# Editing an antibody Fv against Cytochrome C2

Target, Cytochrome C2 from Pseudomonadota (possibly a single domain): MTITRIDQNGRRSRAVVHQGTIYFAGQVGDDWTCGAAEQAAQALARVDRILAELGSDRSKVLSATIWLKSMQDYDAVNAVWDQWIDRNACPARAAGVVEMADPNILVEFILIAAQ

Starting Fv, numbered sequentially along each chain: VH: EVQLVQSGAEVKKPGASVKVSCKASGYNILLYFIYWVRQAPGQGLEWIGEIFQLIGLKNFNEKFKSRATLTVDTSTSTAYLELSSLRSEDTAVYYCARGKRSGYWGQGTLVTVSS VL: DIQMTQSPSSLSASVGDRVTITCKASQNIKDDLAWFQQKPGKAPKGLIRSASDLHSGVPSRFSGSGSGTDFTLTISSLQPEDFATYYCQQYYSKRLTFGQGTKVEIK

Predicted starting complex, target first:
């Protein structure tokens, strides 16, 4: 049974693949000086690149946990999410407020997808 | 490096329209707000509106909403402000800027409206 | 719309002086406040976001403080290149608004 690990840095892998399932590390935006919509768009663009690299796509996202710094950003993040997701293949989803690892991180996506 | 390069100065007559361009380079224009600000001679800064092209979101200062059009051409990475029914009081330098907390600004475009 | 009121409208200062500019919002905006510097004939330049976070490349003599409705920009030791107009801006609401500006002049 093969385990594939993408972009390791000594503390975590960006994604791990086992038995046809992709486990993503938490995905945050590229530029934390931006608002939540921009951070969400950046994070999900990175997810797209990793999905494509692994022969997958948005329709194969199985589970999504969305961490928010504040509920004030919920609608903005949802606007980006709703544009991004395959509406015919929505994943199991949860969203909630979390004290983030850096105060400028406004949103983090924790996804599981099929290959 | 991030750059915003605007079109050149324009002279218009009252009642005409102007279309100011803002070419973005060094980043993906879809993943950030672009917003527009103007400054009349000897005056302060006045927000016109903003666009987040990824989700088709536009917000306007009510003062300009009936006369201003914001668009993005993603194939050329260029944002546009079109202002119609020009008046002499629309004489100003028009700026584009990236992101809601804007650290990056275009160089400005002088629009002169005179009889 | 949320009104942003700066004080003073202008001031004269010497190189080396400590300069303080205030900005008052008409309602609670948490820390969704930015400060900009503008020199004559130039585009505005971002100094501070989130009330106190300096943009990259901004000298450490600039600092911002405050939350809610009352905010302060401080220049600890004024330099010749700091003679400019300073604007605060709120981004708490969808409809962004600027303060009227504070002109810092050499004296």
């Amino acid at each position: 049974m093969t385990i594939t690990r993408i972009d390791q840095n000594g503390r975590r892998s960006r994604a791990v693949v086992h038995q046809g399932t992709i486990y993503f590390a938490g995905q945050v935006g590229d530029d934390w000086t931006c608002g939540a919509a921009e951070q969400a768009a950046q994070a999900l663009a990175r997810v797209d690149r990793i999905l494509a690299e692994l022969g997958s796509d948005r329709s194969k996202v199985l589970s999504a946990t969305i961490w928010l710094k504040s509920m004030q950003d919920y609608d903005a993040v949802n606007a980006v999410w709703d544009q991004w997701i395959d509406r015919n293949a929505c994943p199991a989803r949860a969203a909630g407020v979390v004290e983030m690892a850096d105060p400028n991180i406004l949103v983090e996506f924790i996804l599981i997808a099929a290959q | 490096e991030v750059q915003l390069v605007q079109s050149g100065a324009e002279v218009k007559k009252p009642g005409a329209s102007v279309k100011v361009s803002c070419k973005a380079s060094g980043y993906n224009i879809l993943l950030y707000f672009i917003y527009w600000v103007r400054q009349a001679p000897g005056q302060g800064l006045e927000w016109i509106g903003e666009i987040f092209q990824l989700i088709g979101l536009k917000n306007f200062n009510e003062k300009f909403k009936s006369r201003a059009t914001l668009t993005v051409d993603t194939s050329t990475s260029t944002a546009y402000l079109e202002l119609s029914s020009l008046r002499s009081e629309d004489t100003a330098v028009y700026y584009c800027a990236r992101g809601k907390r804007s650290g990056y600004w275009g160089q400005g475009t002088l629009v002169t409206v005179s009889s | 719309d949320i009104q942003m009121t700066q004080s003073p409208s202008s001031l004269s200062a010497s190189v080396g002086d400590r300069v303080t500019i205030t900005c008052k919002a008409s309602q609670n905006i948490k820390d969704d406040l930015a400060w900009f510097q503008q020199k004559p004939g130039k585009a505005p330049k971002g100094l501070i976001r989130s009330a106190s976070d300096l943009h990259s490349g901004v000298p450490s003599r600039f600092s911002g403080s405050g939350s809610g409705t009352d905010f302060t920009l401080t220049i600890s030791s004024l330099q010749p290149e700091d003679f400019a107009t300073y604007y605060c801006q709120q981004y708490y609401s969808k409809r962004l608004t600027f303060g009227q500006g504070t002109k810092v002049e050499i004296k």

All structures and changes in binding described here were computed, and none was measured.

## Trial 1: heavy Phe33 to Ile, heavy Gly99 to Ser, light Asp53 to Ile

Changing heavy Phe33 to Ile, heavy Gly99 to Ser and light Asp53 to Ile was predicted to stabilize the complex. In CDR-H3, heavy Gly99 had only grazed target Glu38, whereas serine hydrogen-bonded to it, a natural pairing of hydroxyl and carboxylate. Heavy Ile33 in CDR-H1 kept phenylalanine's packing and backbone hydrogen bond with the same glutamate.

Light position 53 in CDR-L2 remained at the fringe of target Asn104, while light Arg49 gained a hydrogen bond to that residue. No edit could be credited individually, and all three were carried forward as the working design.

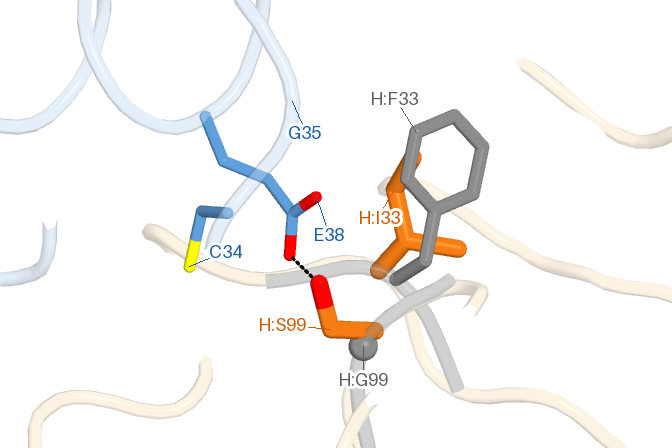
Heavy Phe33 to Ile and Gly99 to Ser near target Cys34, Gly35 and Glu38, with old side chains gray, new ones orange and target residues blue. Dashes in these pictures mark polar contacts in a single prediction; the text follows the consensus of the predictions, so the two can differ.

## Trial 2: heavy Ile55 to His

With heavy Ile55 changed to His, the Fv was a much poorer predicted binder. This CDR-H2 isoleucine had rested against Ala79, Val80 and Gln83 on a target helix. Histidine kept the last two but gave up Ala79 to heavy Leu57, and amid other rearrangements heavy Leu31 lost target Ala41. A flat, polar ring probably suited this largely nonpolar patch less well than a branched hydrocarbon.

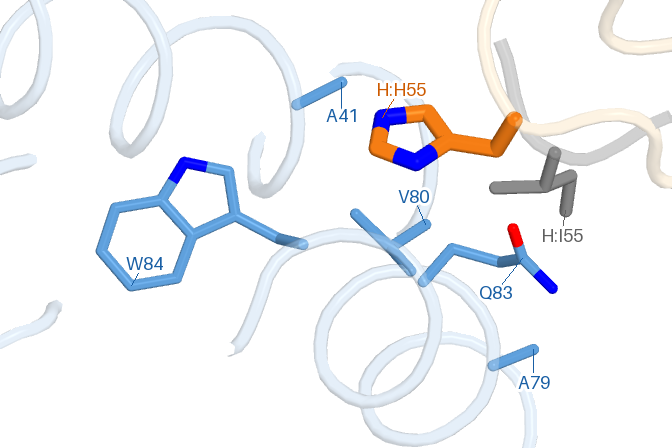
Heavy Ile55 to His beside target Ala79, Val80 and Gln83.

## Trial 3: heavy Ile33 to Arg, Phe52 to Tyr, Ile55 to Ser

The combination of heavy Ile33 to Arg, Phe52 to Tyr and Ile55 to Ser scored far below the working design. Heavy Ile33 and Phe52 had both lain against target Glu38, with the CDR-H2 phenylalanine also covering Ala37. The variant could not be placed reliably, so its contacts were unknown. Every edit added polarity at a packing position, a plausible but unconfirmed cause.

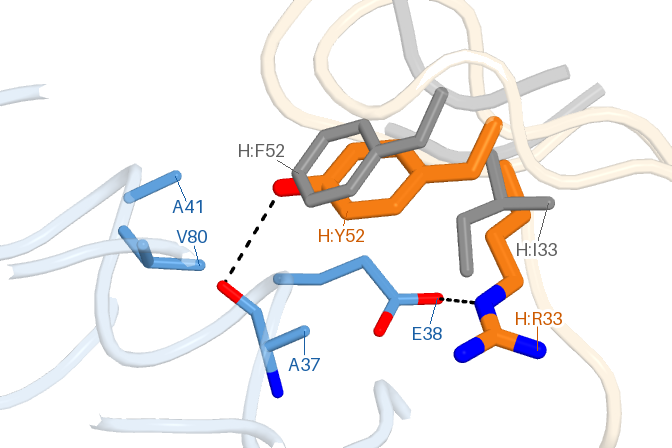
Heavy Phe52 to Tyr and Ile33 to Arg near target Ala37, Glu38 and Ala41.

## Trial 4: heavy Leu31 to Asp, Leu54 to Thr, Arg101 to Glu

Together, heavy Leu31 to Asp, Leu54 to Thr and Arg101 to Glu were predicted to diminish binding. Heavy Leu31 in CDR-H1 had packed against target Ala41, Gln42 and Ala45. Aspartate made a backbone hydrogen bond to Gln42 but sat near the like charge of target Asp30.

In CDR-H3, heavy Arg101 had hydrogen-bonded to the backbone of target Thr33 and Cys34. Glutamate bonded to the Gly35 backbone instead and approached another acid, target Glu38. The Fv shifted, with heavy position 54 moving from target Ala41 to Ala45 and heavy Phe52 leaving Ala37 and Glu38. Charge repulsion may have contributed, though the edits were not separated.

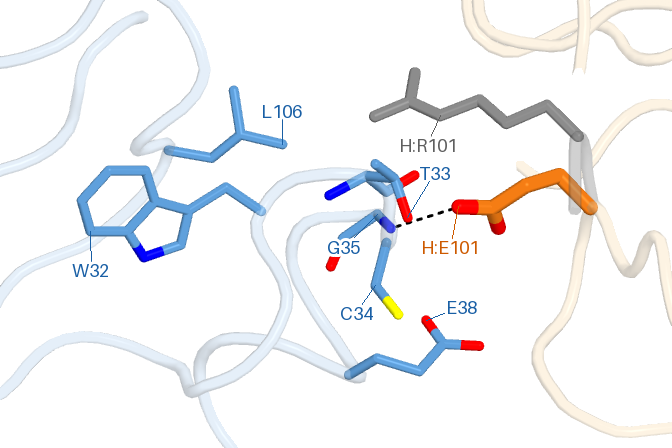
Heavy Arg101 to Glu near target Thr33, Cys34, Gly35 and Glu38.

## Trial 5: light Lys30 to Asn

Changing light Lys30 to Asn left predicted binding essentially unchanged. In the working design this CDR-L1 lysine only brushed target Gln72, and asparagine made no lasting contact. So peripheral a side chain apparently had little to lose. The edit was not kept.

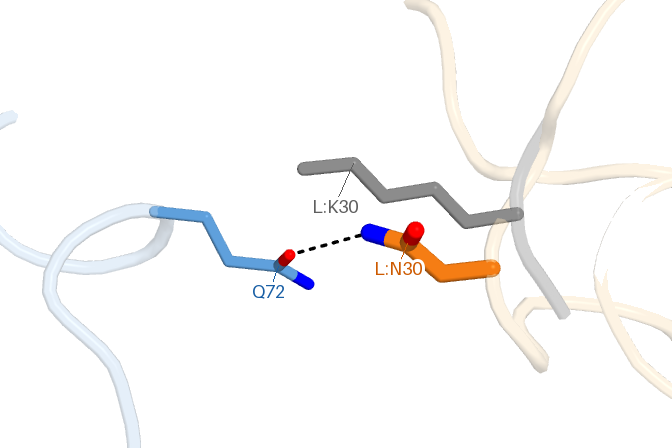
Light Lys30 to Asn near target Gln72.

## Trial 6: heavy Ile33 to Phe, heavy Ser99 to Arg, light Lys30 to Asn

Heavy Ile33 to Phe, heavy Ser99 to Arg and light Lys30 to Asn were jointly predicted to destabilize the complex severely. No dependable binding arrangement emerged. The light-chain edit had been neutral alone, and phenylalanine merely restored the starting residue. Suspicion therefore fell mainly on the arginine, which replaced the hydroxyl bonded to target Glu38.

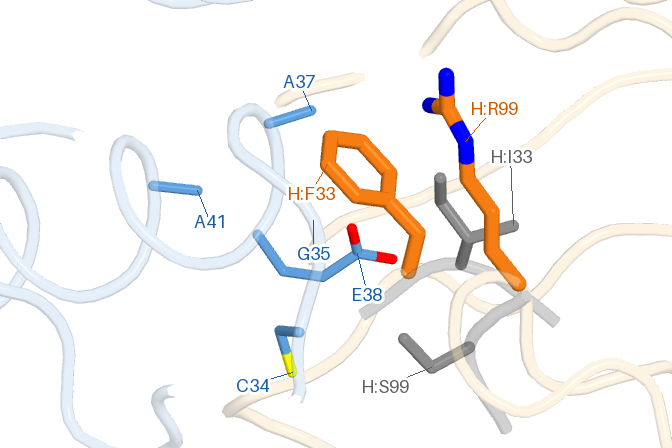
Heavy Ile33 to Phe and Ser99 to Arg around target Gly35, Ala37 and Glu38.

## Trial 7: heavy Ser99 to Arg

On its own, heavy Ser99 to Arg scored far below the working design. Arginine might have been expected to pair with target Glu38, yet it lost serine's hydrogen bond and found no stable partner. Heavy Arg101 also lost its bonds to the backbone of target Thr33 and Cys34. The long side chain probably did not fit and disturbed CDR-H3. This edit alone could account for a drop like that in the previous trial.

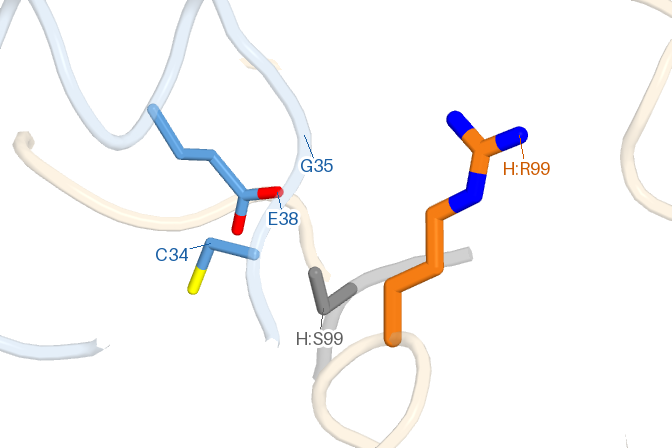
Heavy Ser99 to Arg near target Cys34, Gly35 and Glu38.

## Trial 8: heavy Ile33 to His, heavy Arg101 to Phe, light Arg49 to Ile

A far poorer predicted binder resulted from heavy Ile33 to His, heavy Arg101 to Phe and light Arg49 to Ile. Both arginines had leaned on target Thr33. The heavy one had also bonded to that loop's backbone, and the light one, a framework residue, to target Asn104. Phenylalanine and isoleucine side chains cannot donate such bonds. However, the modelled placement was uncertain, and the histidine, at a position bordering target Glu38, could also have mattered.

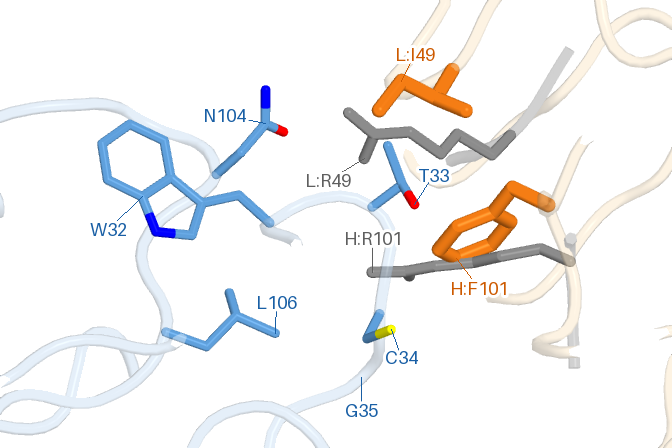
Heavy Arg101 to Phe and light Arg49 to Ile near target Thr33, Cys34 and Asn104.

## Trial 9: heavy Leu31 to Pro, Ile33 to Thr, Leu54 to Met

Changing heavy Leu31 to Pro, Ile33 to Thr and Leu54 to Met was predicted to diminish binding sharply. Proline touched target Ala41 but not Gln42 or Ala45, and neighbouring heavy Tyr32 stopped packing against target Asp31. Threonine kept the backbone bond to target Glu38 and traded packing for a further hydrogen bond, while methionine retained leucine's contact with Ala41. Lost packing along CDR-H1 may have outweighed the new bond, but no single edit could be blamed.

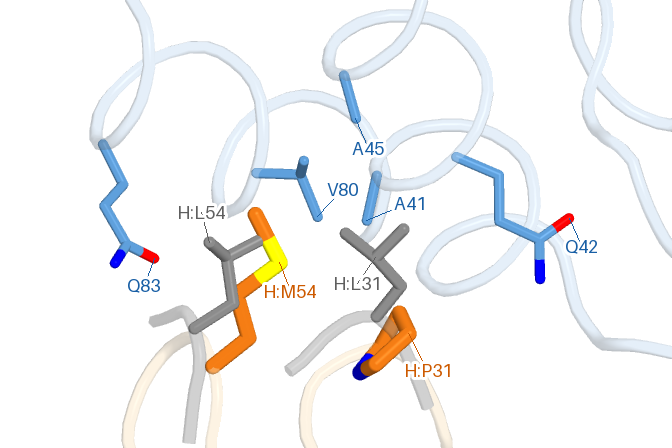
Heavy Leu31 to Pro and Leu54 to Met near target Ala41, Gln42 and Ala45.

## Trial 10: heavy Tyr32 to Pro

Heavy Tyr32 to Pro was predicted to destabilize the complex greatly. The CDR-H1 tyrosine had spanned target Asp31, Cys34 and Gln42, bridging a loop and a helix. With proline, the prediction settled on no convincing arrangement. Proline lacks the aromatic ring's reach and also restricts the backbone, and either could have been costly.

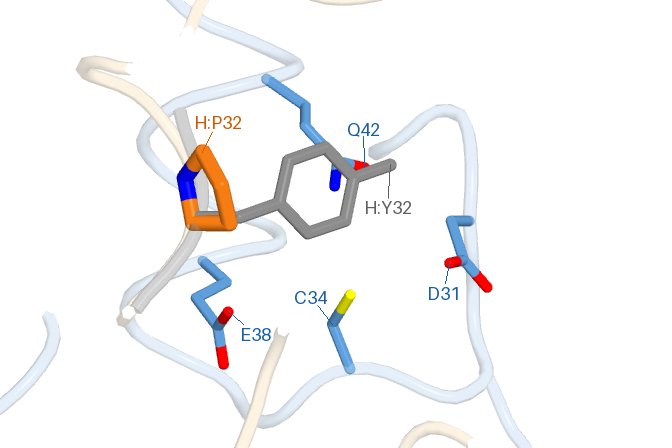
Heavy Tyr32 to Pro near target Asp31, Cys34 and Gln42.

## Trial 11: heavy Tyr32 to Lys

The variant carrying heavy Tyr32 to Lys scored far below the working design. Lysine still packed against target Asp31 and Cys34 and formed a salt bridge with the aspartate, but it lost Gln42. The charge pair apparently could not replace a broad, rigid ring, perhaps partly because heavy Arg98 already paired with that aspartate.

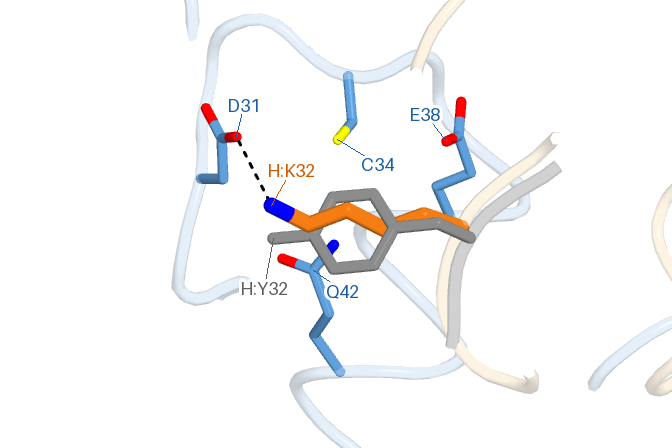
Heavy Tyr32 to Lys beside target Asp31, Cys34 and Gln42.

## Trial 12: heavy Tyr32 to Arg

Changing heavy Tyr32 to Arg gave a poorer predicted binder, though the drop was smaller than with lysine. Arginine likewise kept target Asp31 and Cys34, added the salt bridge and lost Gln42. The contacts did not explain the difference between the two, but arginine's flat guanidinium group may have imitated a ring more closely.

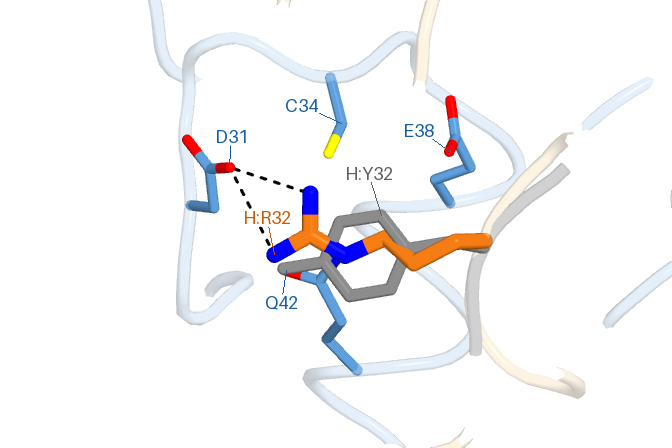
Heavy Tyr32 to Arg beside target Asp31, Cys34 and Gln42.

## Trial 13: heavy Ser99 to Lys

Heavy Ser99 to Lys was predicted to diminish binding, although less than arginine there. The hydrogen bond to target Glu38 again disappeared with nothing steady in its place. Both results suggested that this position needed a short donor, and that opposite charge was of little use without suitable geometry.

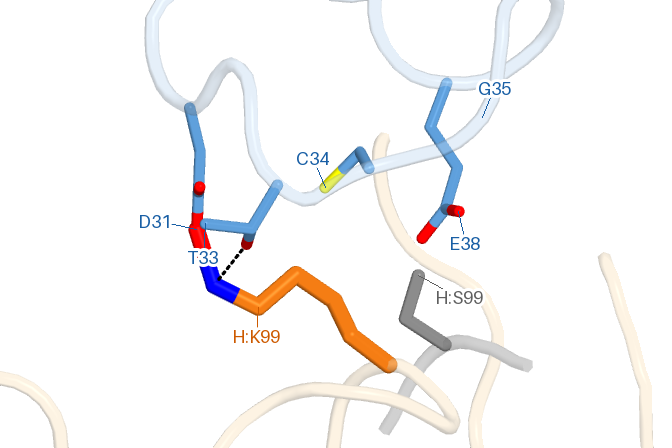
Heavy Ser99 to Lys near target Asp31, Cys34 and Glu38.

## Trial 14: heavy Leu54 to Phe

Heavy Leu54 to Phe was predicted to boost binding. The CDR-H2 leucine had packed only against target Ala41. Phenylalanine kept that contact and extended to target Val80 and Trp84, while heavy Phe52 also gained Ala41. The larger ring probably filled a hydrophobic space between the target's helices. This variant became the working design.

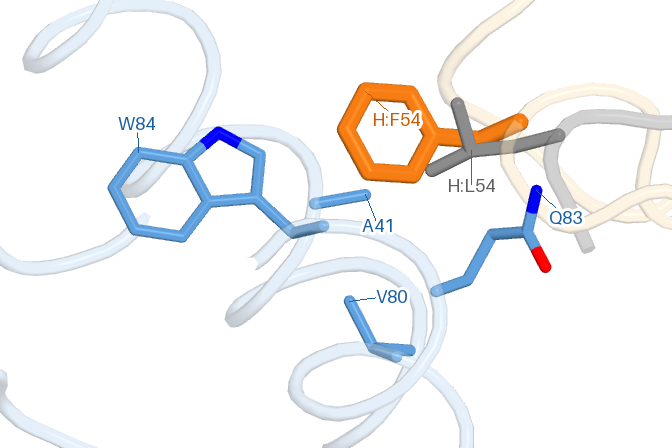
Heavy Leu54 to Phe among target Ala41, Val80 and Trp84.

## Trial 15: heavy Phe54 to Met

With heavy Phe54 changed to Met, the Fv scored below the new working design. Methionine reached the same target residues, Ala41, Val80 and Trp84, although heavy Tyr32 lost a hydrogen bond to target Asp31. The local contacts alone did not explain the decline. A flexible chain may have filled the space less snugly than a rigid ring.

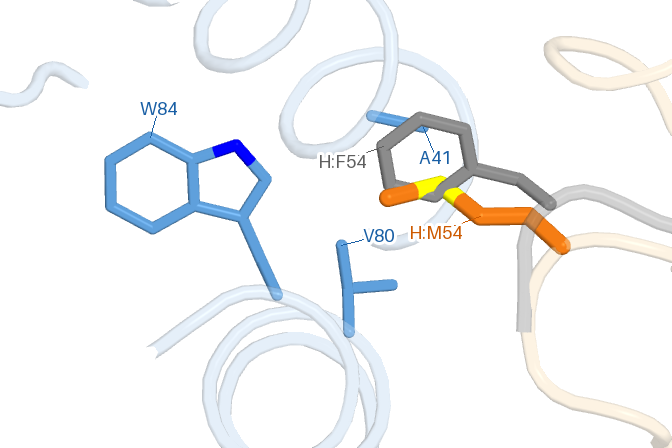
Heavy Phe54 to Met among target Ala41, Val80 and Trp84.

## Trial 16: heavy Phe52 to Lys, heavy Arg98 to Tyr, light Arg49 to Lys

Combining heavy Phe52 to Lys, heavy Arg98 to Tyr and light Arg49 to Lys produced a much poorer predicted binder. The edits removed the ring covering target Ala37, Glu38 and Ala41, the CDR-H3 charge paired with target Asp31, and the guanidinium bonded to target Asn104. Any of these might have mattered, and the model was too uncertain to show what the replacements did.

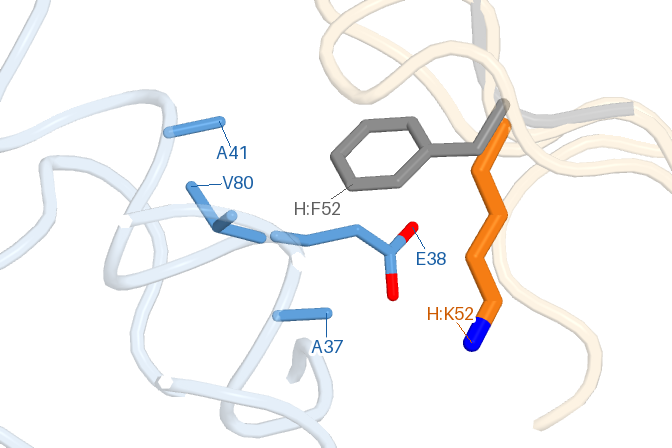
Heavy Phe52 to Lys, overlaid on the working design's pose, near target Ala37, Glu38 and Ala41.

## Trial 17: heavy Leu31 to Arg, Ile55 to Trp, Ser99 to Lys

Heavy Leu31 to Arg, Ile55 to Trp and Ser99 to Lys were together predicted to destabilize the complex markedly. No trustworthy placement was found. The lysine had already been unfavorable alone in an earlier working design. In addition, arginine brought charge to a position facing target Ala41 and Ala45, and tryptophan may have been too bulky against target Ala79, Val80 and Gln83.

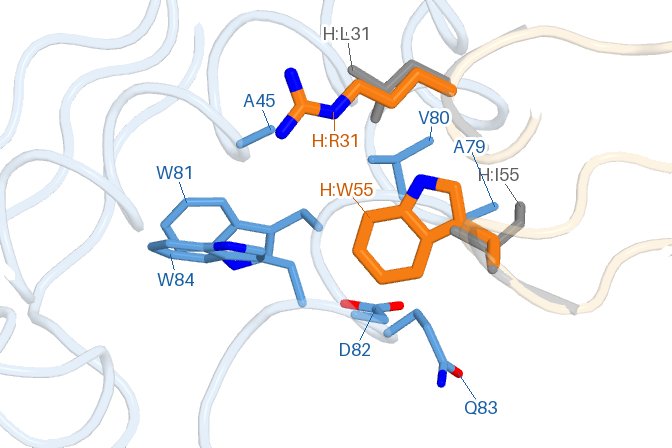
Heavy Ile55 to Trp and Leu31 to Arg, overlaid on the working design's pose, near target Ala45, Ala79, Val80 and Gln83.

## The final design

The best design came from trial 14 and carried heavy Phe33 to Ile, Leu54 to Phe and Gly99 to Ser, plus light Asp53 to Ile. It was a far better predicted binder than the starting Fv, with moderate confidence in the modelled interface.

Final sequence: VH: EVQLVQSGAEVKKPGASVKVSCKASGYNILLYIIYWVRQAPGQGLEWIGEIFQFIGLKNFNEKFKSRATLTVDTSTSTAYLELSSLRSEDTAVYYCARSKRSGYWGQGTLVTVSS VL: DIQMTQSPSSLSASVGDRVTITCKASQNIKDDLAWFQQKPGKAPKGLIRSASILHSGVPSRFSGSGSGTDFTLTISSLQPEDFATYYCQQYYSKRLTFGQGTKVEIK

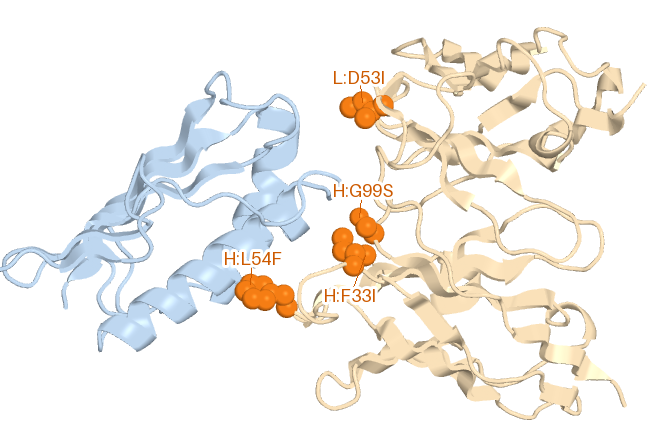
The whole final complex, with the target pale blue, the binder pale orange and side chains that differ from the start as orange spheres.

## What this target wants from a binder

The predictions favored a heavy-chain interface with nonpolar packing against the target's helices. Heavy position 54 did best with an aromatic ring reaching target Ala41, Val80 and Trp84, and heavy 55 with isoleucine against Ala79, Val80 and Gln83. Heavy Leu31, Ile33 and Phe52 completed this surface, although they were varied only alongside other edits.

Around the target's acidic residues, the predictions favored tyrosine at heavy 32, facing Asp31 and Cys34, and a small serine at heavy 99, bonding to Glu38. Heavy Arg98 paired with target Asp31, heavy Arg101 lay against Cys34, and light Arg49 engaged Thr33 and Asn104, but none was tested singly. Light position 30 appeared to matter little.

The predictions argued against long basic side chains at heavy 32 or 99, proline at heavy 32 and histidine at heavy 55. More tentatively, they disfavored new acids near target Asp30 and Glu38. Throughout, well-fitted packing and short hydrogen-bonding side chains fared better than added charge.